Interviewer: What surface does this antibody Fv cover?

Designer: A proline-rich loop and the neighboring helices of phosphoribosyl-ATP pyrophosphatase from a Planctomycetaceae bacterium, a patch dotted with arginines, lysines and tyrosines. The structures and binding effects we discuss are all computed, not measured.

Interviewer: The target sequence is: MTSDRHILAQLMTVIEDRKTNPPPRSYTTKLFDGGVAKIGEKITEEAAEVVEAAEQAEDDAGRQQLVHEAADLIYHLWVMLGHCGIPLEQVEQELAGRFGVSGLDEKAARQAHSPPPGGADD

The starting Fv, numbered sequentially along each chain, is: VH: QVQLVQSGAEVKKPGASVKVSCKASGYNSDGSYIHWVRQAPGQGLEWMGEIDLFDDKINYNEKFNTRVTMTRDTSTSTVYMELSSLRSEDTAVYYCVLEQEILNRVSVTYWGQGTTVTVSS VL: DIQLTQSPSFLSASVGDRVTITCSASTSNKYFEWYQQKPGKAPKLLIYTVSKLESGVPSRFSGSGSGTEFTLTISSLQPEDFATYYCHQYDNTSSTFGQGTKLEIK

Modelled complex:
Amino acid sequence: MTSDRHILAQLMTVIEDRKTNPPPRSYTTKLFDGGVAKIGEKITEEAAEVVEAAEQAEDDAGRQQLVHEAADLIYHLWVMLGHCGIPLEQVEQELAGRFGVSGLDEKAARQAHSPPPGGADD
Amino acid sequence: QVQLVQSGAEVKKPGASVKVSCKASGYNSDGSYIHWVRQAPGQGLEWMGEIDLFDDKINYNEKFNTRVTMTRDTSTSTVYMELSSLRSEDTAVYYCVLEQEILNRVSVTYWGQGTTVTVSS
Amino acid sequence: DIQLTQSPSFLSASVGDRVTITCSASTSNKYFEWYQQKPGKAPKLLIYTVSKLESGVPSRFSGSGSGTEFTLTISSLQPEDFATYYCHQYDNTSSTFGQGTKLEIK
Repeated sequence: MTSDRHILAQLMTVIEDRKTNPPPRSYTTKLFDGGVAKIGEKITEEAAEVVEAAEQAEDDAGRQQLVHEAADLIYHLWVMLGHCGIPLEQVEQELAGRFGVSGLDEKAARQAHSPPPGGADD
Repeated sequence: QVQLVQSGAEVKKPGASVKVSCKASGYNSDGSYIHWVRQAPGQGLEWMGEIDLFDDKINYNEKFNTRVTMTRDTSTSTVYMELSSLRSEDTAVYYCVLEQEILNRVSVTYWGQGTTVTVSS
Repeated sequence: DIQLTQSPSFLSASVGDRVTITCSASTSNKYFEWYQQKPGKAPKLLIYTVSKLESGVPSRFSGSGSGTEFTLTISSLQPEDFATYYCHQYDNTSSTFGQGTKLEIK
């Protein structure tokens, strides 16, 4: 059921598609053309804007600005992954390893009459 | 929310110049263009050129030779189109059009209200 | 440069008719659109990327394309559909509109 994919994985799919099928006037294409230097410049800029917005996040408008800046940072990080040919799944696996969890295949293991193994990698 | 507000109607004599403004708000400059499109009375739509709001690069329609100049004032979020050496055939409605990239398709466009320029003696 | 030739220039039809407008392009690129314009108003986008329906546009409008030939179809003409229709195609450096098709009530 592809409709259950997290929006961040959908975002990565769009970014990867734009690398191979660039539409006219695409900002994503300009980032890829500029390479690590251009993408890195934007990552640094957006990261600073996240910190700045967090310092002002006391009302609904300030919190919405923080949400906006966080989304911009994530977008540019995903563009860097796409530029370097790194699948999003590798970042997910790195993070899952920090939880001590491997592949959430507990449904299959449970059907084999085993107690949940707890925290195994995918 | 995207908003485009253009300057008011102009009446000019042949040989003069006109400068039309377009103030834009509520857009993301990292993936946006301003286009200028004109329409003479009873005629079709004619693309005049574009400016990239990320890096200020401009593409002009060659038909206008060097008569059209586009400029931008980032401090007021305003783009200008100046058409020089006006002729009666330059009588038209001039539209600014914001093209904004979106991720689930190529882009969306927003049209200004139009500015009527009349060139007559 | 992109060149578009739109046909017909003028079309007279009745409410309920199926109408077809064609646009011949110098290139087959898929960044091809259809606009509707009513007198005194800015153009309104109907179809983008050859065949995709813009939000809020009735499903009686459809677009298609094969090679360099593109078509707008209105399956059952309504009173509010009498307008001028423009094809539009663009690439990285240029943007071109067809000359328009005026659709009038018979």

Each step is compared with the parent, the best design so far. What does light Y90N do?

Designer: Predicted affinity falls. The tyrosine rests against target P24 and R25, while asparagine reaches only R25, so lost proline coverage may be the cost. Heavy E99 also loses its salt bridge to target R25.

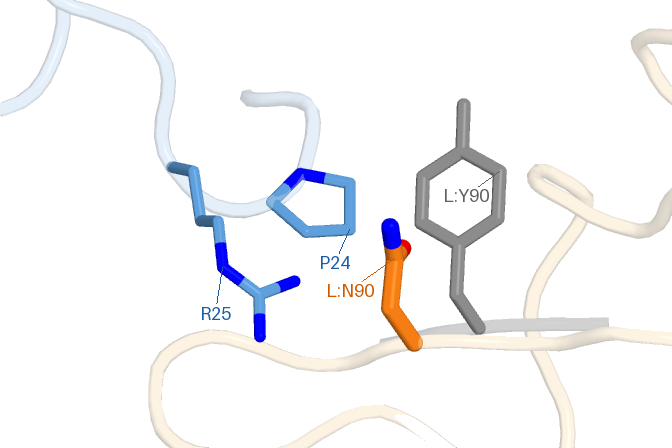
Light Y90N beside target P24 and R25, with the old side chain gray, the new one orange and target residues blue. Each close-up shows one of several predicted models, with close polar atoms joined by dashes; the text follows the consensus of the predictions, so the two can differ.

Interviewer: And heavy L103Y + light S95G?

Designer: Predicted affinity holds level, so the parent stays. The tyrosine keeps leucine's contacts with target V14 and Y75, adding L11 and a backbone hydrogen bond to R18. Light 95 only grazes target R25 either way. Extra contacts need not bring a gain.

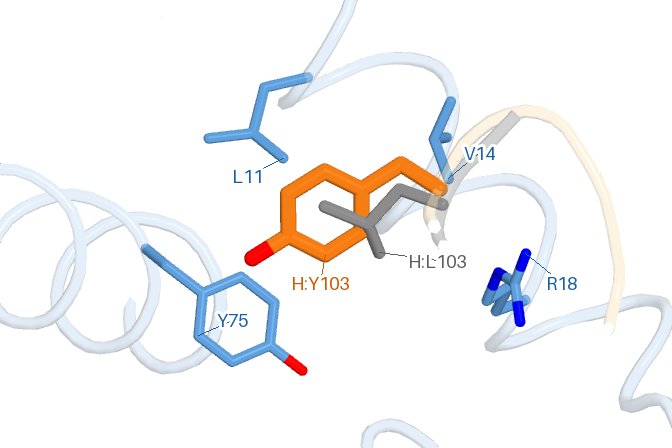
Heavy L103Y among target L11, V14, R18 and Y75.

Interviewer: What about heavy G31F + I102L?

Designer: The pair is computed to be neutral and is not kept. Phenylalanine lies against target Y27 and Y75, where glycine hardly reaches Y27. Heavy 102 bonds to target R18 through its backbone, which leucine preserves.

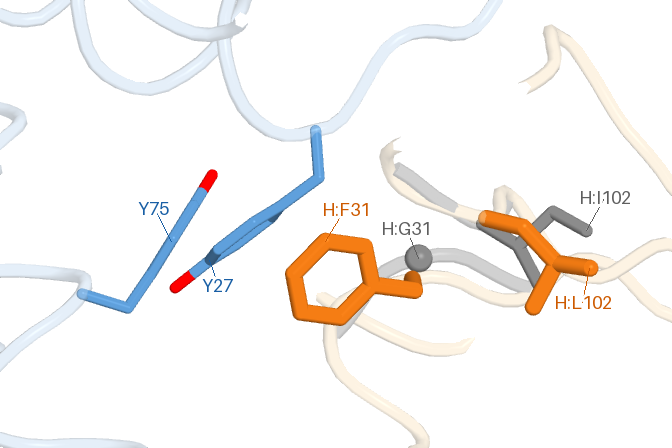
Heavy G31F + I102L with target Y27 and Y75.

Interviewer: How does heavy Y33Q + light Y31F fare?

Designer: The modelled interaction is about as strong, leaving the parent in place. Glutamine trades a hydrogen bond to target K30 for one to the R25 backbone, while heavy F54 and D55 pick up that lysine, perhaps compensating. Light F31 still covers target P23 and P24, a contact that needs no hydroxyl.

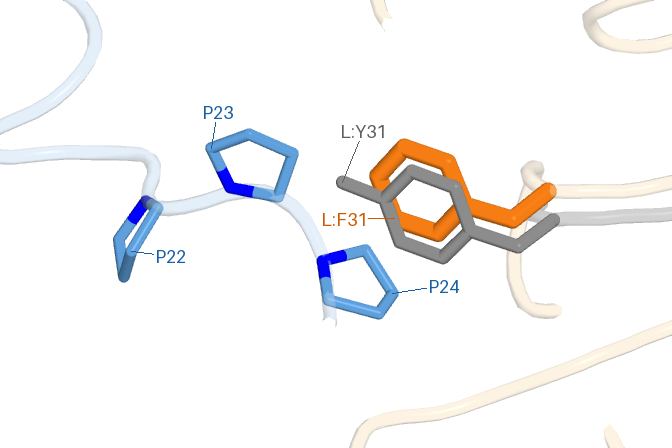
Light Y31F beside target P22, P23 and P24.

Interviewer: And heavy Y33D alone?

Designer: Predicted affinity hardly moves, and the parent stands. Aspartate gives up the hydrogen bond to target K30 and most contact with R25, while light S94 gains a backbone bond to that arginine. Both replacements suggest heavy Y33 is dispensable.

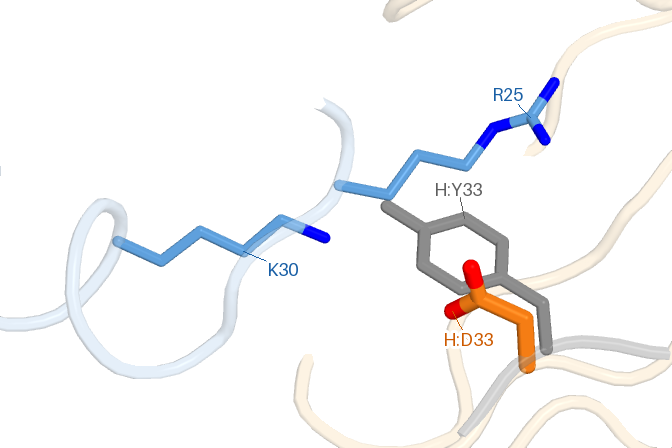
Heavy Y33D with target R25 and K30.

Interviewer: What comes of heavy G31F + F54Y?

Designer: No real change is predicted, so neither carries forward. Heavy F31 again meets target Y27 and Y75, and either ring at heavy 54 leans on target Y27. The added hydroxyl finds no steady partner.

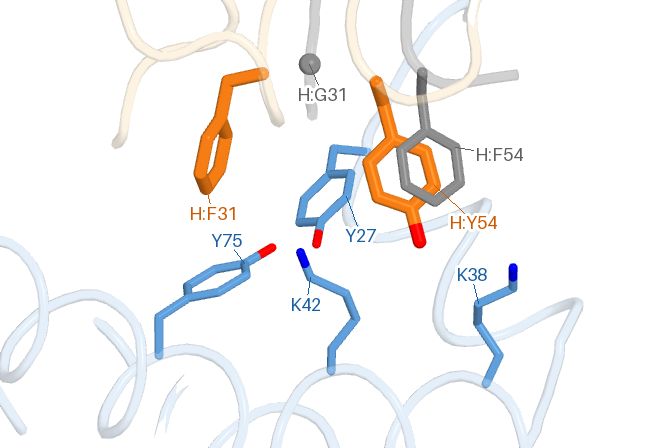
Heavy G31F + F54Y with target Y27, K38, K42 and Y75.

Interviewer: And heavy F54Q + light Y90N?

Designer: This step is expected to hurt. Glutamine still touches target Y27 and asparagine hydrogen-bonds to target R25, but light 90 and N92 both lose target P24. Since light Y90N is computed to be unfavorable alone, the glutamine's share is unclear.

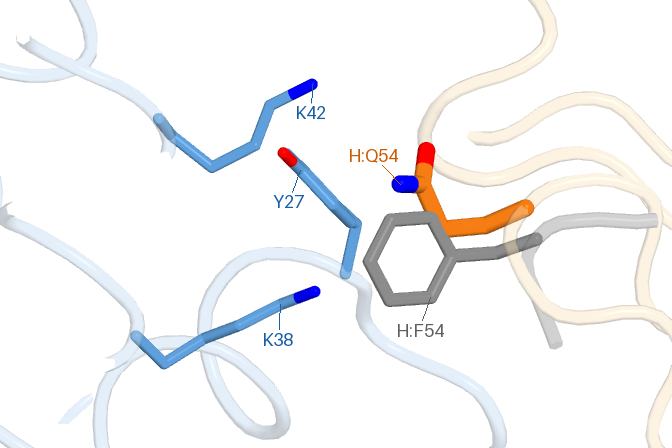
Heavy F54Q with target Y27, K38 and K42.

Interviewer: What does light D91Y do?

Designer: The modelled interaction gets weaker. The aspartate's backbone bonds to target R25, whereas tyrosine makes no lasting target contact. Heavy V106 and light N92 also slip off target P23 and P24, respectively, and heavy H35 off target R25. The bulky ring may disturb how the antibody's loops sit.

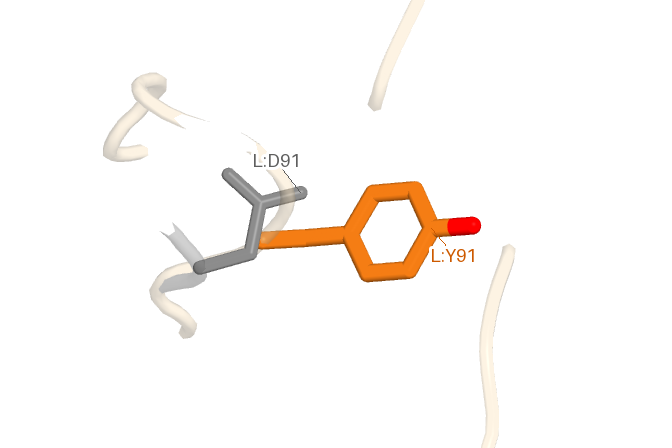
Light D91Y, with the old binder laid onto the new pose and no target residue close enough to draw.

Interviewer: And heavy G31R?

Designer: Predicted affinity rises, and this becomes the parent. Arginine stretches along target Y27 and Y75, which glycine leaves largely uncovered. Heavy E101 gains a hydrogen bond to target T28, and light S94 a backbone bond to target R25. Phenylalanine reaches the same tyrosines without a net gain in either pairing, so packing alone seems insufficient. Positive charge near target D72 may matter, though this model shows no steady salt bridge there.

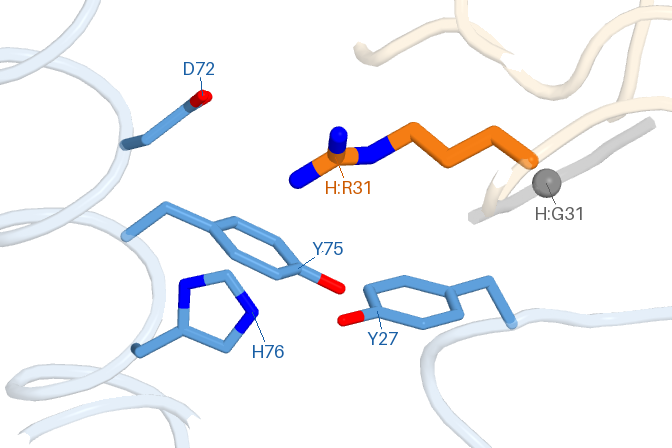
Heavy G31R with target Y27, D72, Y75 and H76.

Interviewer: On that parent, what about heavy V108L?

Designer: It is computed to be unfavorable. Neither side chain holds a target contact, so the effect is presumably indirect, with the larger leucine shifting heavy CDR3. Heavy I102 and R105 lose their backbone bonds to target R18. Heavy L103 gains one, and heavy R31 pairs with target D72, but these apparently do not compensate.

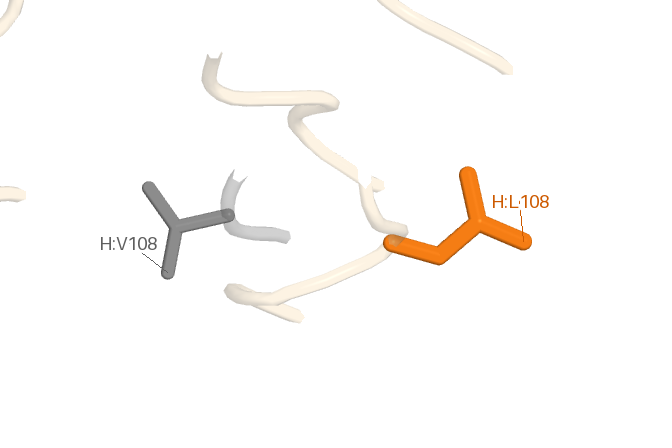
Heavy V108L, with the old binder laid onto the new pose and no target residue near enough to show.

Interviewer: And heavy E101F?

Designer: Predicted affinity decreases. Glutamate forms a salt bridge with target R18 and hydrogen bonds to S26, T28 and the Y27 backbone. Phenylalanine keeps only the packing against target Y27. This polar site seems to want a carboxylate, whose charge and hydrogen bonding a phenyl ring cannot supply.

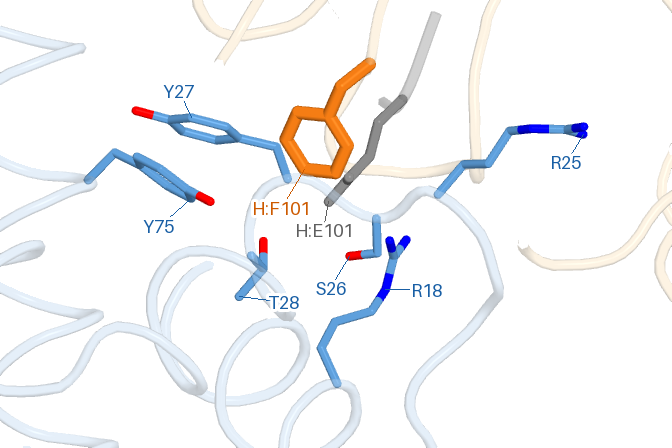
Heavy E101F among target R18, R25, S26, Y27, T28 and Y75.

Interviewer: How about heavy D30H + E50I?

Designer: Together they are expected to hurt. Histidine reduces the salt bridge with target K42 to a hydrogen bond, and isoleucine replaces the one with target R25 by simple packing. Removing two acids that face basic residues is a plausible cause, but their effects cannot be separated.

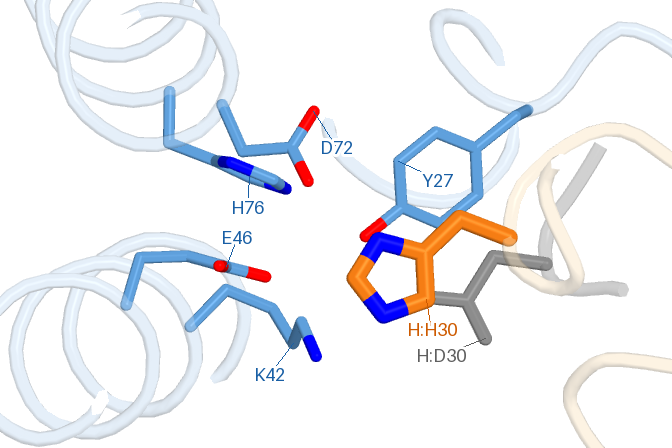
Heavy D30H with target Y27, K42, E46, D72 and H76.

Interviewer: And heavy F54Y + E99T?

Designer: The modelled interaction gets stronger, and both mutations join heavy G31R in the parent. Tyrosine keeps the phenylalanine's current contacts with target Y27 and K30 but drops K38. Threonine gives up the salt bridge to target R25 and has no stable target contact, while heavy L103 gains a backbone bond to target R18.

These contacts do not readily explain the gain. With heavy E50 already pairing with target R25, a second acid may be redundant and costly to bury. Heavy F54Y appears in an earlier neutral pair, but no step isolates either mutation.

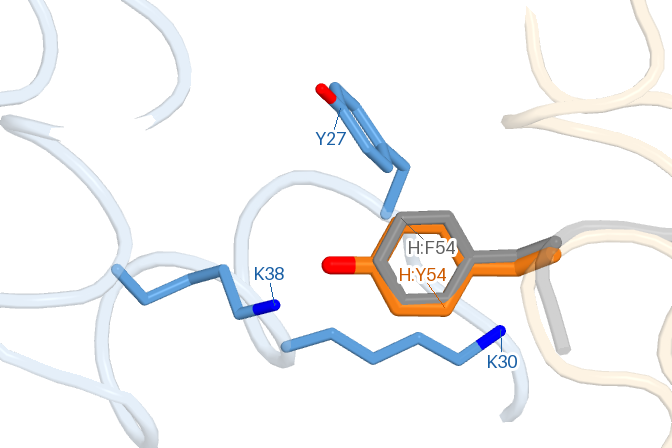
Heavy F54Y with target Y27, K30 and K38.

Interviewer: What does heavy Y54W + light S94W do?

Designer: Predicted affinity falls. Heavy W54 keeps target Y27 and K30 and adds K38, but light W94 loses serine's backbone bond to target R25 and only brushes it. Bulk beside that arginine may be the trouble, although either tryptophan could be responsible.

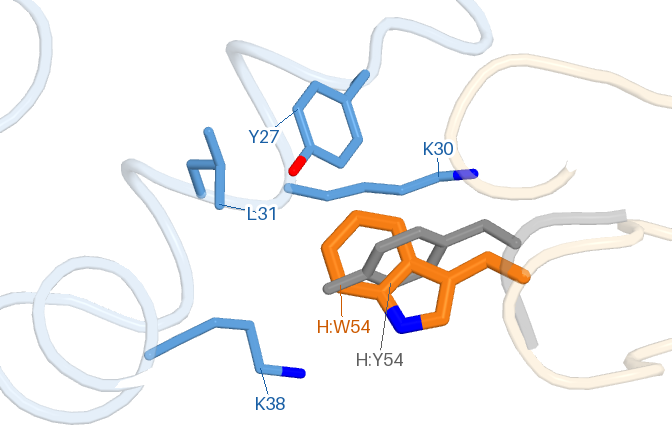
Heavy Y54W with target Y27, K30, L31 and K38.

Interviewer: Which design comes out best overall?

Designer: The one with heavy G31R + F54Y + E99T. It is computed to be far more favorable than the start, with moderate confidence in the modelled interface.

Its sequence is: VH: QVQLVQSGAEVKKPGASVKVSCKASGYNSDRSYIHWVRQAPGQGLEWMGEIDLYDDKINYNEKFNTRVTMTRDTSTSTVYMELSSLRSEDTAVYYCVLTQEILNRVSVTYWGQGTTVTVSS VL: DIQLTQSPSFLSASVGDRVTITCSASTSNKYFEWYQQKPGKAPKLLIYTVSKLESGVPSRFSGSGSGTEFTLTISSLQPEDFATYYCHQYDNTSSTFGQGTKLEIK

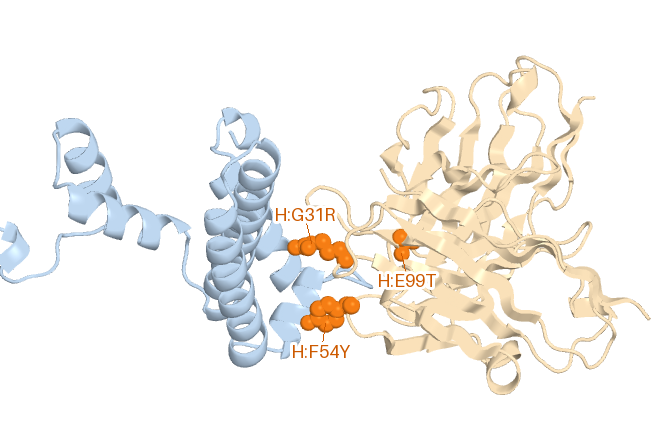
The whole final complex, with the target pale blue, the binder pale orange and the side chains of heavy G31R + F54Y + E99T as orange spheres.

Interviewer: So what does this target want from a binder?

Designer: The predictions favor acids placed against its basic residues, most clearly heavy E101 at target R18. Heavy D30 and E50, facing target K42 and R25, are supported as a pair, while heavy D52 at target K30 is untested. They also favor rings over target P23 and P24: tyrosine at light 90, and tyrosine or phenylalanine at light 31. Beside target Y27 they prefer arginine at heavy 31, along with tyrosine at heavy 54 when combined with threonine at heavy 99.

Heavy 33 and 103 appear to tolerate the changes tried. The models argue against shrinking light 90 to asparagine, putting a nonpolar ring at heavy 101, adding bulk at light 91 or heavy 108, and placing tryptophans at heavy 54 and light 94 together.